A phenylalanine on a helix of the target, a DUF86 domain-containing protein from Bacteroidales, lies at the centre of the site covered by a 70-residue minibinder. Aromatic and small nonpolar residues surround it, with charged side chains nearby. All structures here are computed, and every effect on binding is a judgement drawn from how the modelled interface scores, not a measurement.

Target sequence: MYDLELIMNGLRNIEKSLLHILDRTSWIETVDDFLKTPLGVDALDITAIRLMAVGEEIKKIEKLSKGELLSQYSEIEWKNIMGFRDFIAHAYFYIDAAVVFDTVQNNIHPLLATIQQIIADLQEYDKE

Starting binder sequence: SRVRALLEGLSDEQVQEFAELMAEEHPEIFEDAEESGVTPEELADVMLAASAQYREGIEQKAAEFRRAHQ

Computed backbone of the complex, before any changes:
Amino acid sequence: MYDLELIMNGLRNIEKSLLHILDRTSWIETVDDFLKTPLGVDALDITAIRLMAVGEEIKKIEKLSKGELLSQYSEIEWKNIMGFRDFIAHAYFYIDAAVVFDTVQNNIHPLLATIQQIIADLQEYDKE
Amino acid sequence: SRVRALLEGLSDEQVQEFAELMAEEHPEIFEDAEESGVTPEELADVMLAASAQYREGIEQKAAEFRRAHQ
């Protein structure tokens, strides 16, 4: 049995960060919205910081679960998210804003839904 | 994979060799990946997707690598 409380805390932190990204980017409709105003650049920076934090928490959950939890949810490319964290941490100024925009538009909601499903599944397991 | 598309026609061993060369050129980025089991090929794919500047450099190196191994 893995330390479910630590894993659950990590999942909740990921959930909060994804919701934060969605809240701060709700007005972003084009790549240029990230680039042409100080408020847009702030949203880009917040998104990048939160994506890095999410990738770090995923790495921690993988270690705590010995790779046996997240592999059950193969609809998410977990290694791509962890790799993006590694890239952001060392090459932030070289990230294409278009890639961040695509991530916000297409990848945050599926990841959030999966995180919420994992939380629900673990709560059901814990009741048994 | 993006890396494999750049190295079309080369063997799996040659693709692995190229990915390891990219790891040697960007040790800070690849050092963190080892802890979580992200492979050199997987991280190189992220770099290709995330940045035009890194993509251009990797594409140039891939072309040179292909010429040396054809």

That central residue, target Phe87, initially meets binder Ile29 in helix 3, Met47 and Ala50 in helix 4, Ser51 in the following loop, and Tyr54 in helix 5. Each binder mutant is made from, and compared with, the best design so far, called the baseline.

Ala49Trp, in helix 4, is predicted to bind better. The alanine only grazes target Val99, whereas the tryptophan lies against both Val99 and Phe84, plausibly covering nonpolar surface that a methyl group cannot reach. Binder Arg55 also gains a salt bridge with target Asp96. This mutant becomes the baseline.

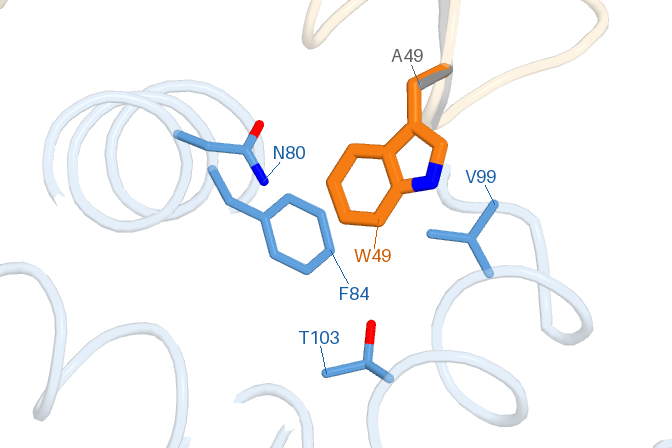
Ala49Trp, with the old side chain in gray, the new one in orange, and target Asn80, Phe84, Val99 and Thr103 in blue. The close-ups each come from a single predicted structure, whose polar contacts are dashed; the text goes by what most predictions agree on, which may be fewer bonds.

Ala33Phe, in helix 3, ranks far worse. The alanine sits just within reach of target Asp86, but the phenylalanine finds no stable contact, and binder Asp32 loses its backbone hydrogen bond to target Lys59. The ring may be too bulky for this polar edge, and Ala33 stays.

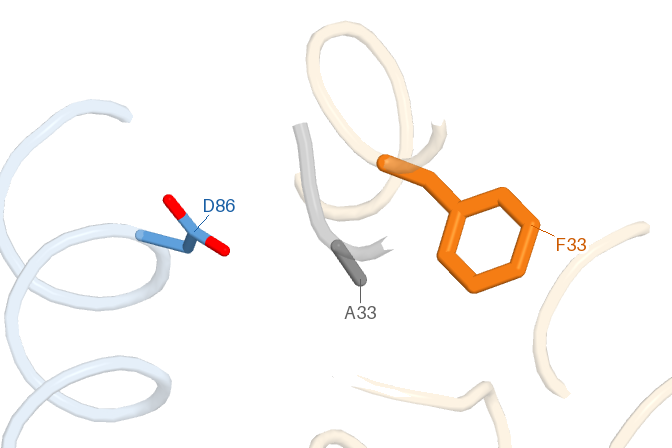
Ala33Phe beside target Asp86.

Tyr54Phe, in helix 5, ranks about the same and is not kept. Either ring rests against target Phe87, Ala91 and Tyr94, suggesting that the hydroxyl adds little. Elsewhere, binder Ile29 gains contact with target His90 and binder Ala33 a backbone hydrogen bond to target Asp86, which binder Leu43 no longer touches.

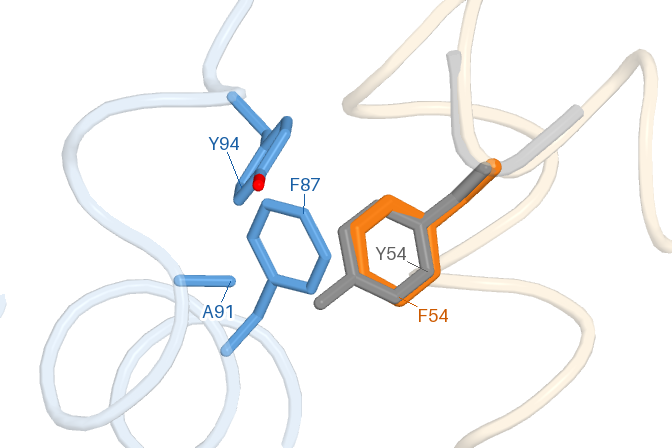
Tyr54Phe with target Phe87, Ala91 and Tyr94.

The combination of Asp32Glu in helix 3, Trp49Asn and Tyr54Phe is inferior by the score and is dropped. Glu32 keeps the salt bridge with target Arg85 but loses the backbone hydrogen bond to target Lys59. Asn49 gives up target Phe84 and only brushes Val99, while Phe54 retains the tyrosine's contacts. Binder Val38 gains contact with target Lys79, but binder Arg55 loses its salt bridge. Removing the tryptophan is a likely cause, although its effect is not isolated here.

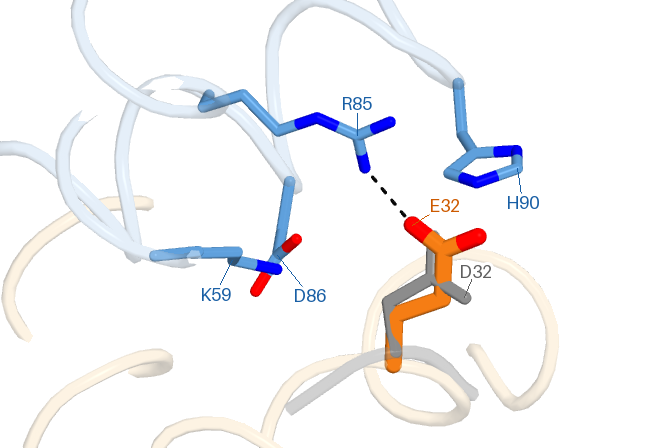
Asp32Glu with target Lys59, Arg85, Asp86 and His90.

Gln14Glu, in helix 2, leaves the ranking essentially unchanged. Neither residue makes lasting contact with the target, so the added charge appears to have no partner there. The baseline stands.

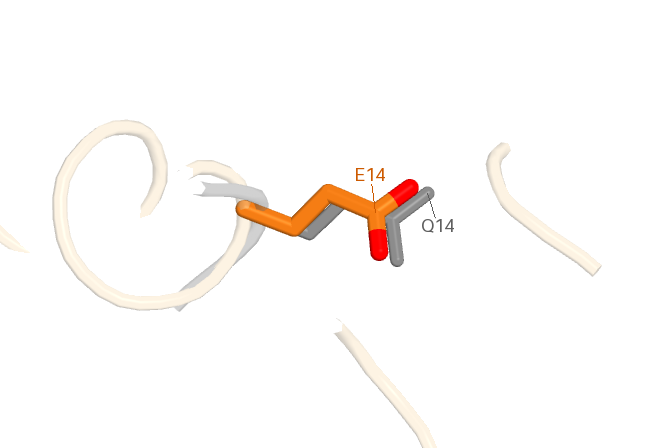
Gln14Glu, with no target residue close enough to be drawn.

Together, Ile29Leu, Val46Arg and Ala50Gly give a mutant that is predicted to bind far worse and is set aside. In the baseline, Ile29 touches target Phe87, and Val46 in helix 4 lies against target Asn80, Gly83 and Phe84. Ala50 meets target Phe84 and Phe87 and shares a backbone hydrogen bond with Asp96. The mutant cannot be placed reliably on the target. A long, charged arginine in a snug site or a helix-weakening glycine could be responsible, but the mutations cannot be judged separately.

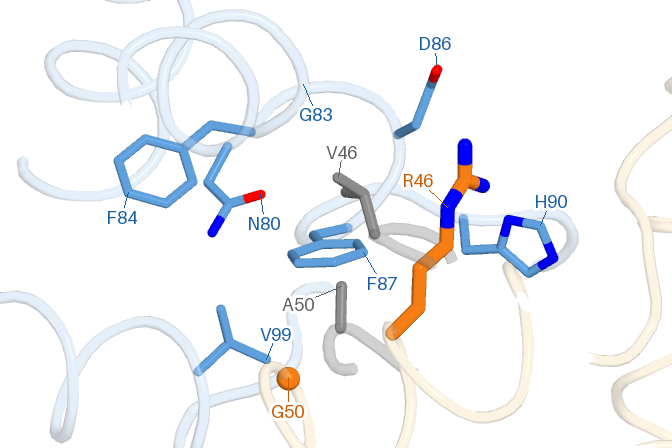
Ala50Gly and Val46Arg with target residues including Asn80, Gly83, Phe84 and Phe87.

The mutant carrying Ser36Gln, Ser51Asn and Tyr54Ile ranks far worse and is discarded. Its position on the target is uncertain, so only the old contacts offer clues. Ser36 in helix 3 touches target Lys59, and Ser51 nestles against target Phe87 and Tyr94, hydrogen bonding to the latter's backbone. Enlarging both serines while removing the ring at binder position 54 may disturb both ends of the interface.

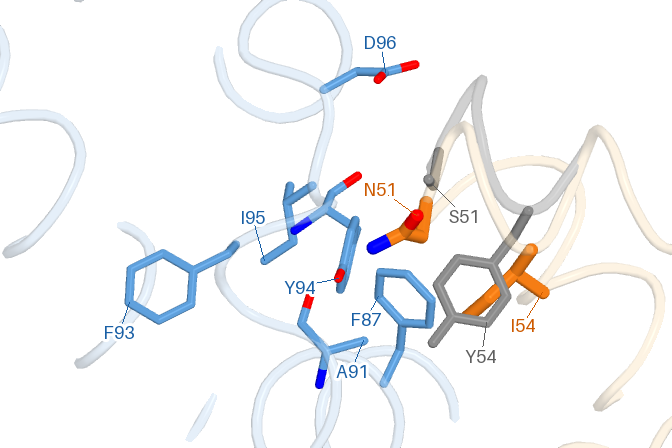
Ser51Asn and Tyr54Ile, laid onto the baseline's pose, with target residues including Phe87, Ala91, Tyr94 and Asp96.

Ser36Asp, Val46Ile and Trp49Leu, made together, are far inferior by the score and are not retained. No dependable arrangement of the complex emerges. Binder Val46 and Trp49 both cover target Phe84 in the baseline, so enlarging one and shrinking the other may spoil the fit even though both stay nonpolar. The new charge at binder position 36 could also contribute.

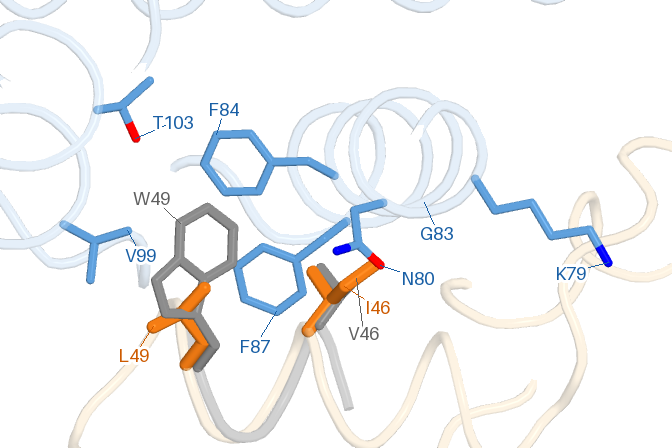
Val46Ile and Trp49Leu with target residues including Asn80, Gly83, Phe84 and Val99.

Ser51Gln alone is predicted to bind far worse, so the serine stays. The binder no longer has a well-defined placement. Glutamine can form hydrogen bonds, but it is probably too long to reproduce the serine's close approach to the backbone of target Tyr94.

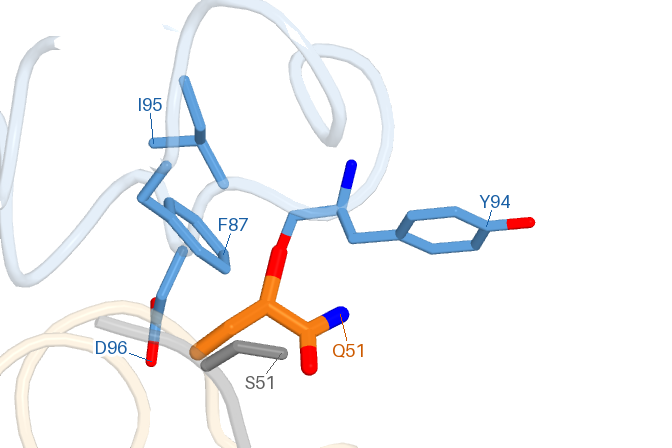
Ser51Gln with target Phe87, Tyr94, Ile95 and Asp96.

Ser51Glu ranks far worse and is rejected, again without a trustworthy model of the complex. Glutamate brings a negative charge near target Asp96, but since neutral glutamine fares as poorly, size or loss of the serine's hydrogen bond is the simpler explanation.

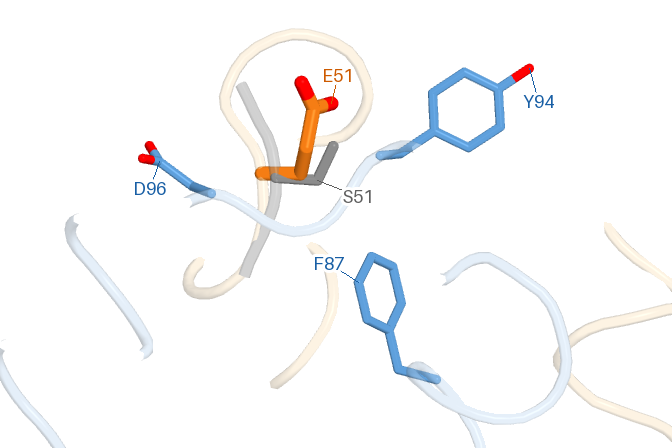
Ser51Glu with target Phe87, Tyr94 and Asp96.

Leu43Gly, in helix 4, is about level with the baseline and does not replace it. The leucine's contacts with target Gly83 and Asp86 disappear. So do the backbone hydrogen bond from binder Asp32 to target Lys59 and the contact of binder Val46 with target Asn80. These losses have no evident cost, which suggests that the leucine contributes little.

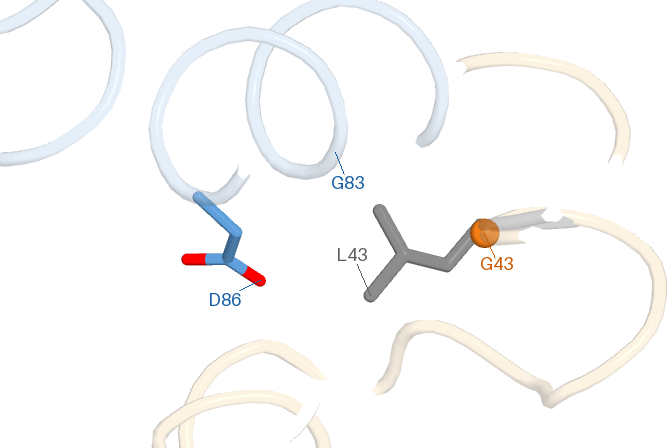
Leu43Gly with target Gly83 and Asp86.

With Asp32Asn, the design is predicted to bind worse. The aspartate forms a salt bridge with target Arg85 and a backbone hydrogen bond to target Lys59, although it lies near the like charge of target Asp86. Asparagine only skims these residues. The attraction to the arginine seems to outweigh any repulsion, and Asp32 is retained.

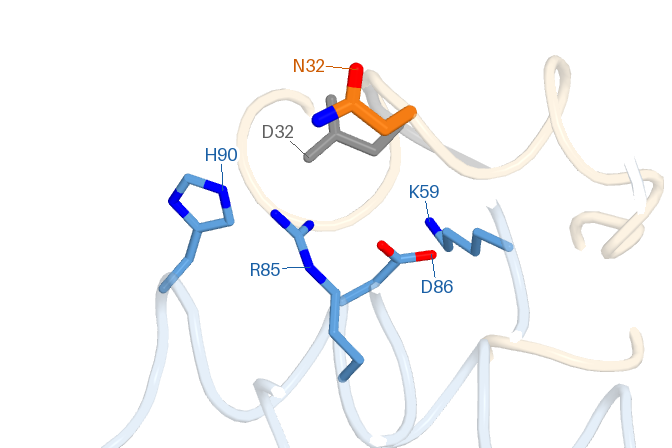
Asp32Asn with target Lys59, Arg85, Asp86 and His90.

Tyr54Asp is far inferior by the score and is not adopted. The aspartate holds none of the ring's contacts with target Phe87, Ala91 and Tyr94. Binder Met47, Leu43 and Asp32 also lose their links to target Phe87, Asp86 and Lys59, respectively. New contacts from binder Ile29 and Ala52 do not make up the difference. A short, charged side chain appears ill suited to this aromatic patch.

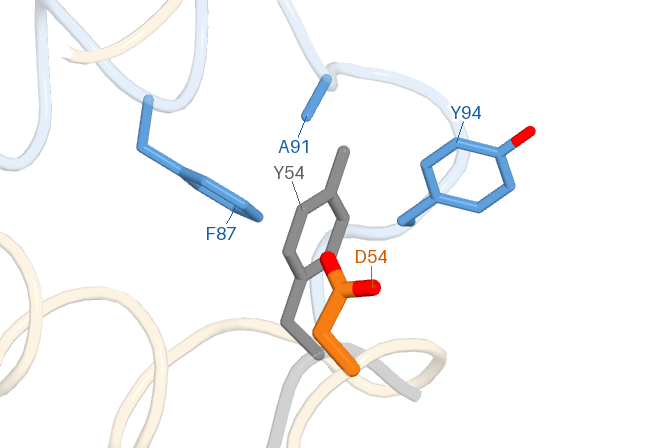
Tyr54Asp with target Phe87, Ala91 and Tyr94.

Leu43Met ranks better and becomes the baseline, with Trp49 already in place. Methionine keeps the contacts with target Gly83 and Asp86 and extends to Phe87. That extra reach may explain why it helps where removing the leucine makes little difference. Contacts along helix 3 also change: binder Ile29 trades target Phe87 for His90, and binder Glu28 loses its backbone hydrogen bond to that histidine. Target Asp86 gains packing from binder Asp32 and a backbone hydrogen bond with binder Ala33.

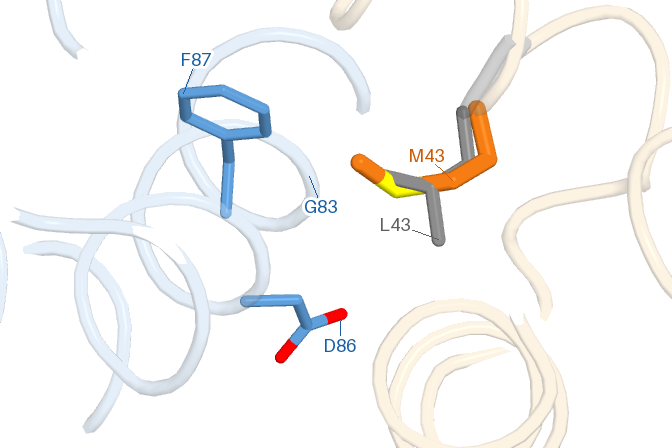
Leu43Met with target Gly83, Asp86 and Phe87.

Ser51Pro is predicted to bind far worse, leaving the baseline as it is. The mutant has no reliable position on the target. Proline restricts the loop's backbone and, like the other replacements here, removes the small hydroxyl side chain that presumably holds the loop against target Tyr94.

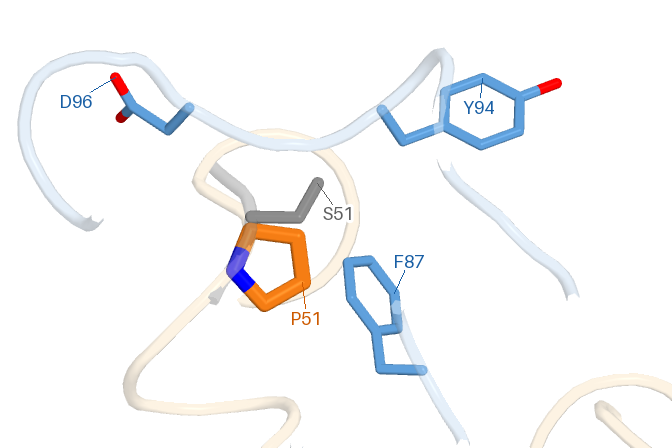
Ser51Pro with target Phe87, Tyr94 and Asp96.

Ala50Ile ranks worse and is not kept. Isoleucine preserves the contacts with target Phe84 and Phe87 and the backbone hydrogen bond with Asp96, but binder Val46 loses touch with target Phe84. The branched side chain may crowd a space that alanine already fills.

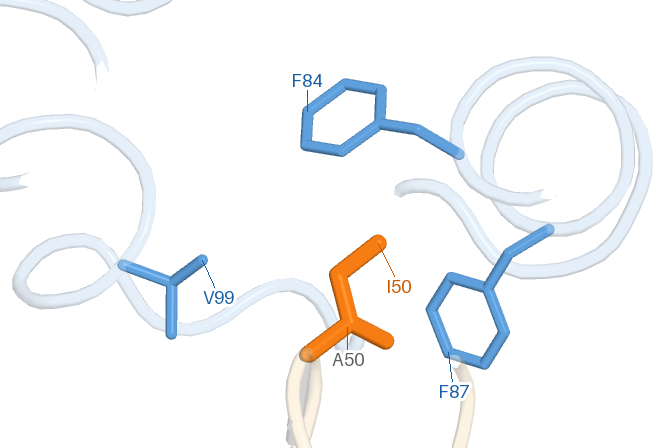
Ala50Ile with target Phe84, Phe87 and Val99.

Thr39Ser in the loop before helix 4, Ala44Leu in helix 4 and His69Asn in helix 5 are jointly superior by the score, and all are carried forward. None of these positions engages the target steadily before or after, so the contacts do not explain the gain, and no single mutation can be credited.

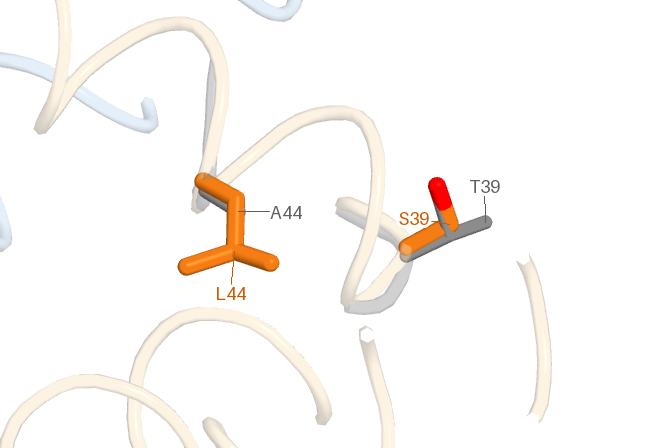
Thr39Ser and Ala44Leu, with no target residue near enough to be shown.

Arg66Lys, in helix 5, is predicted to bind about as well as the baseline and is not adopted. The positive charge is conserved, and neither side chain has a persistent target contact. Binder Ser51 gains packing against target Tyr94, without evident benefit.

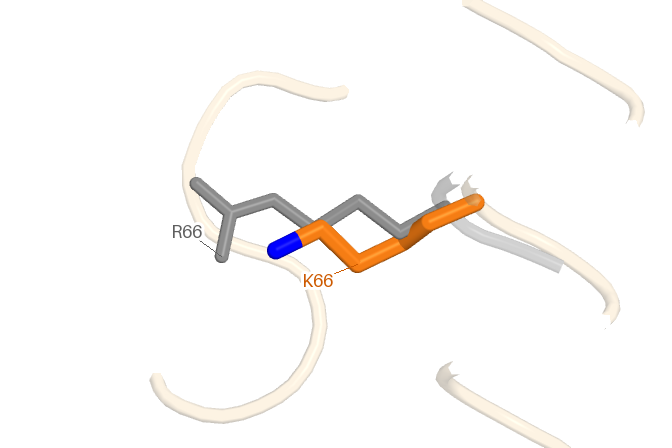
Arg66Lys, with no target residue close enough to appear.

The best design overall carries Thr39Ser, Leu43Met, Ala44Leu, Ala49Trp and His69Asn. It ranks far better than the starting binder, and its interface is predicted with confidence.

Final binder sequence: SRVRALLEGLSDEQVQEFAELMAEEHPEIFEDAEESGVSPEEMLDVMLWASAQYREGIEQKAAEFRRANQ

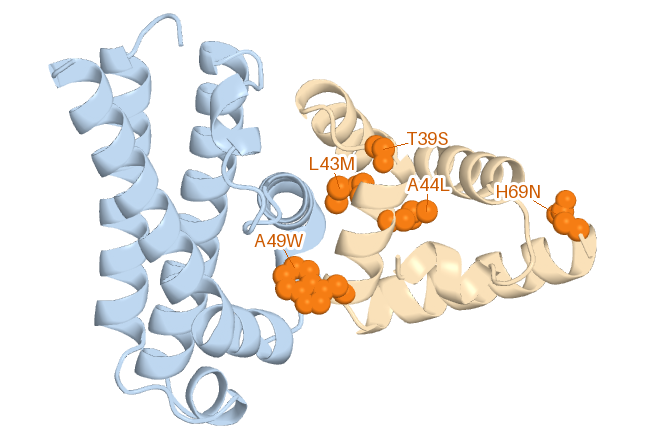
The whole final complex, with the target in pale blue, the binder in pale orange and the side chains that differ from the start as orange spheres.

The predictions favor a binder that covers the target's nonpolar patch with side chains of well-matched size. They prefer tryptophan at binder position 49 against target Phe84 and Val99, and methionine at 43, joining binder Met47 on target Phe87. Position 54 suits an aromatic ring, tyrosine or phenylalanine, against target Phe87, Ala91 and Tyr94. Among these large residues, small ones are favored: alanine at 50 and especially serine at 51, which hydrogen bond to the target backbone at Asp96 and Tyr94, respectively. At the rim, aspartate at 32 is preferred opposite target Arg85, and the final model also pairs binder Glu42 with target Lys79 and binder Arg55 with target Asp96.

The predictions argue against replacing binder Ser51, putting aspartate at 54, neutralizing Asp32, or adding bulk at 33 or 50. Binder Val46 is also best left in place, although that evidence comes only from combined mutations.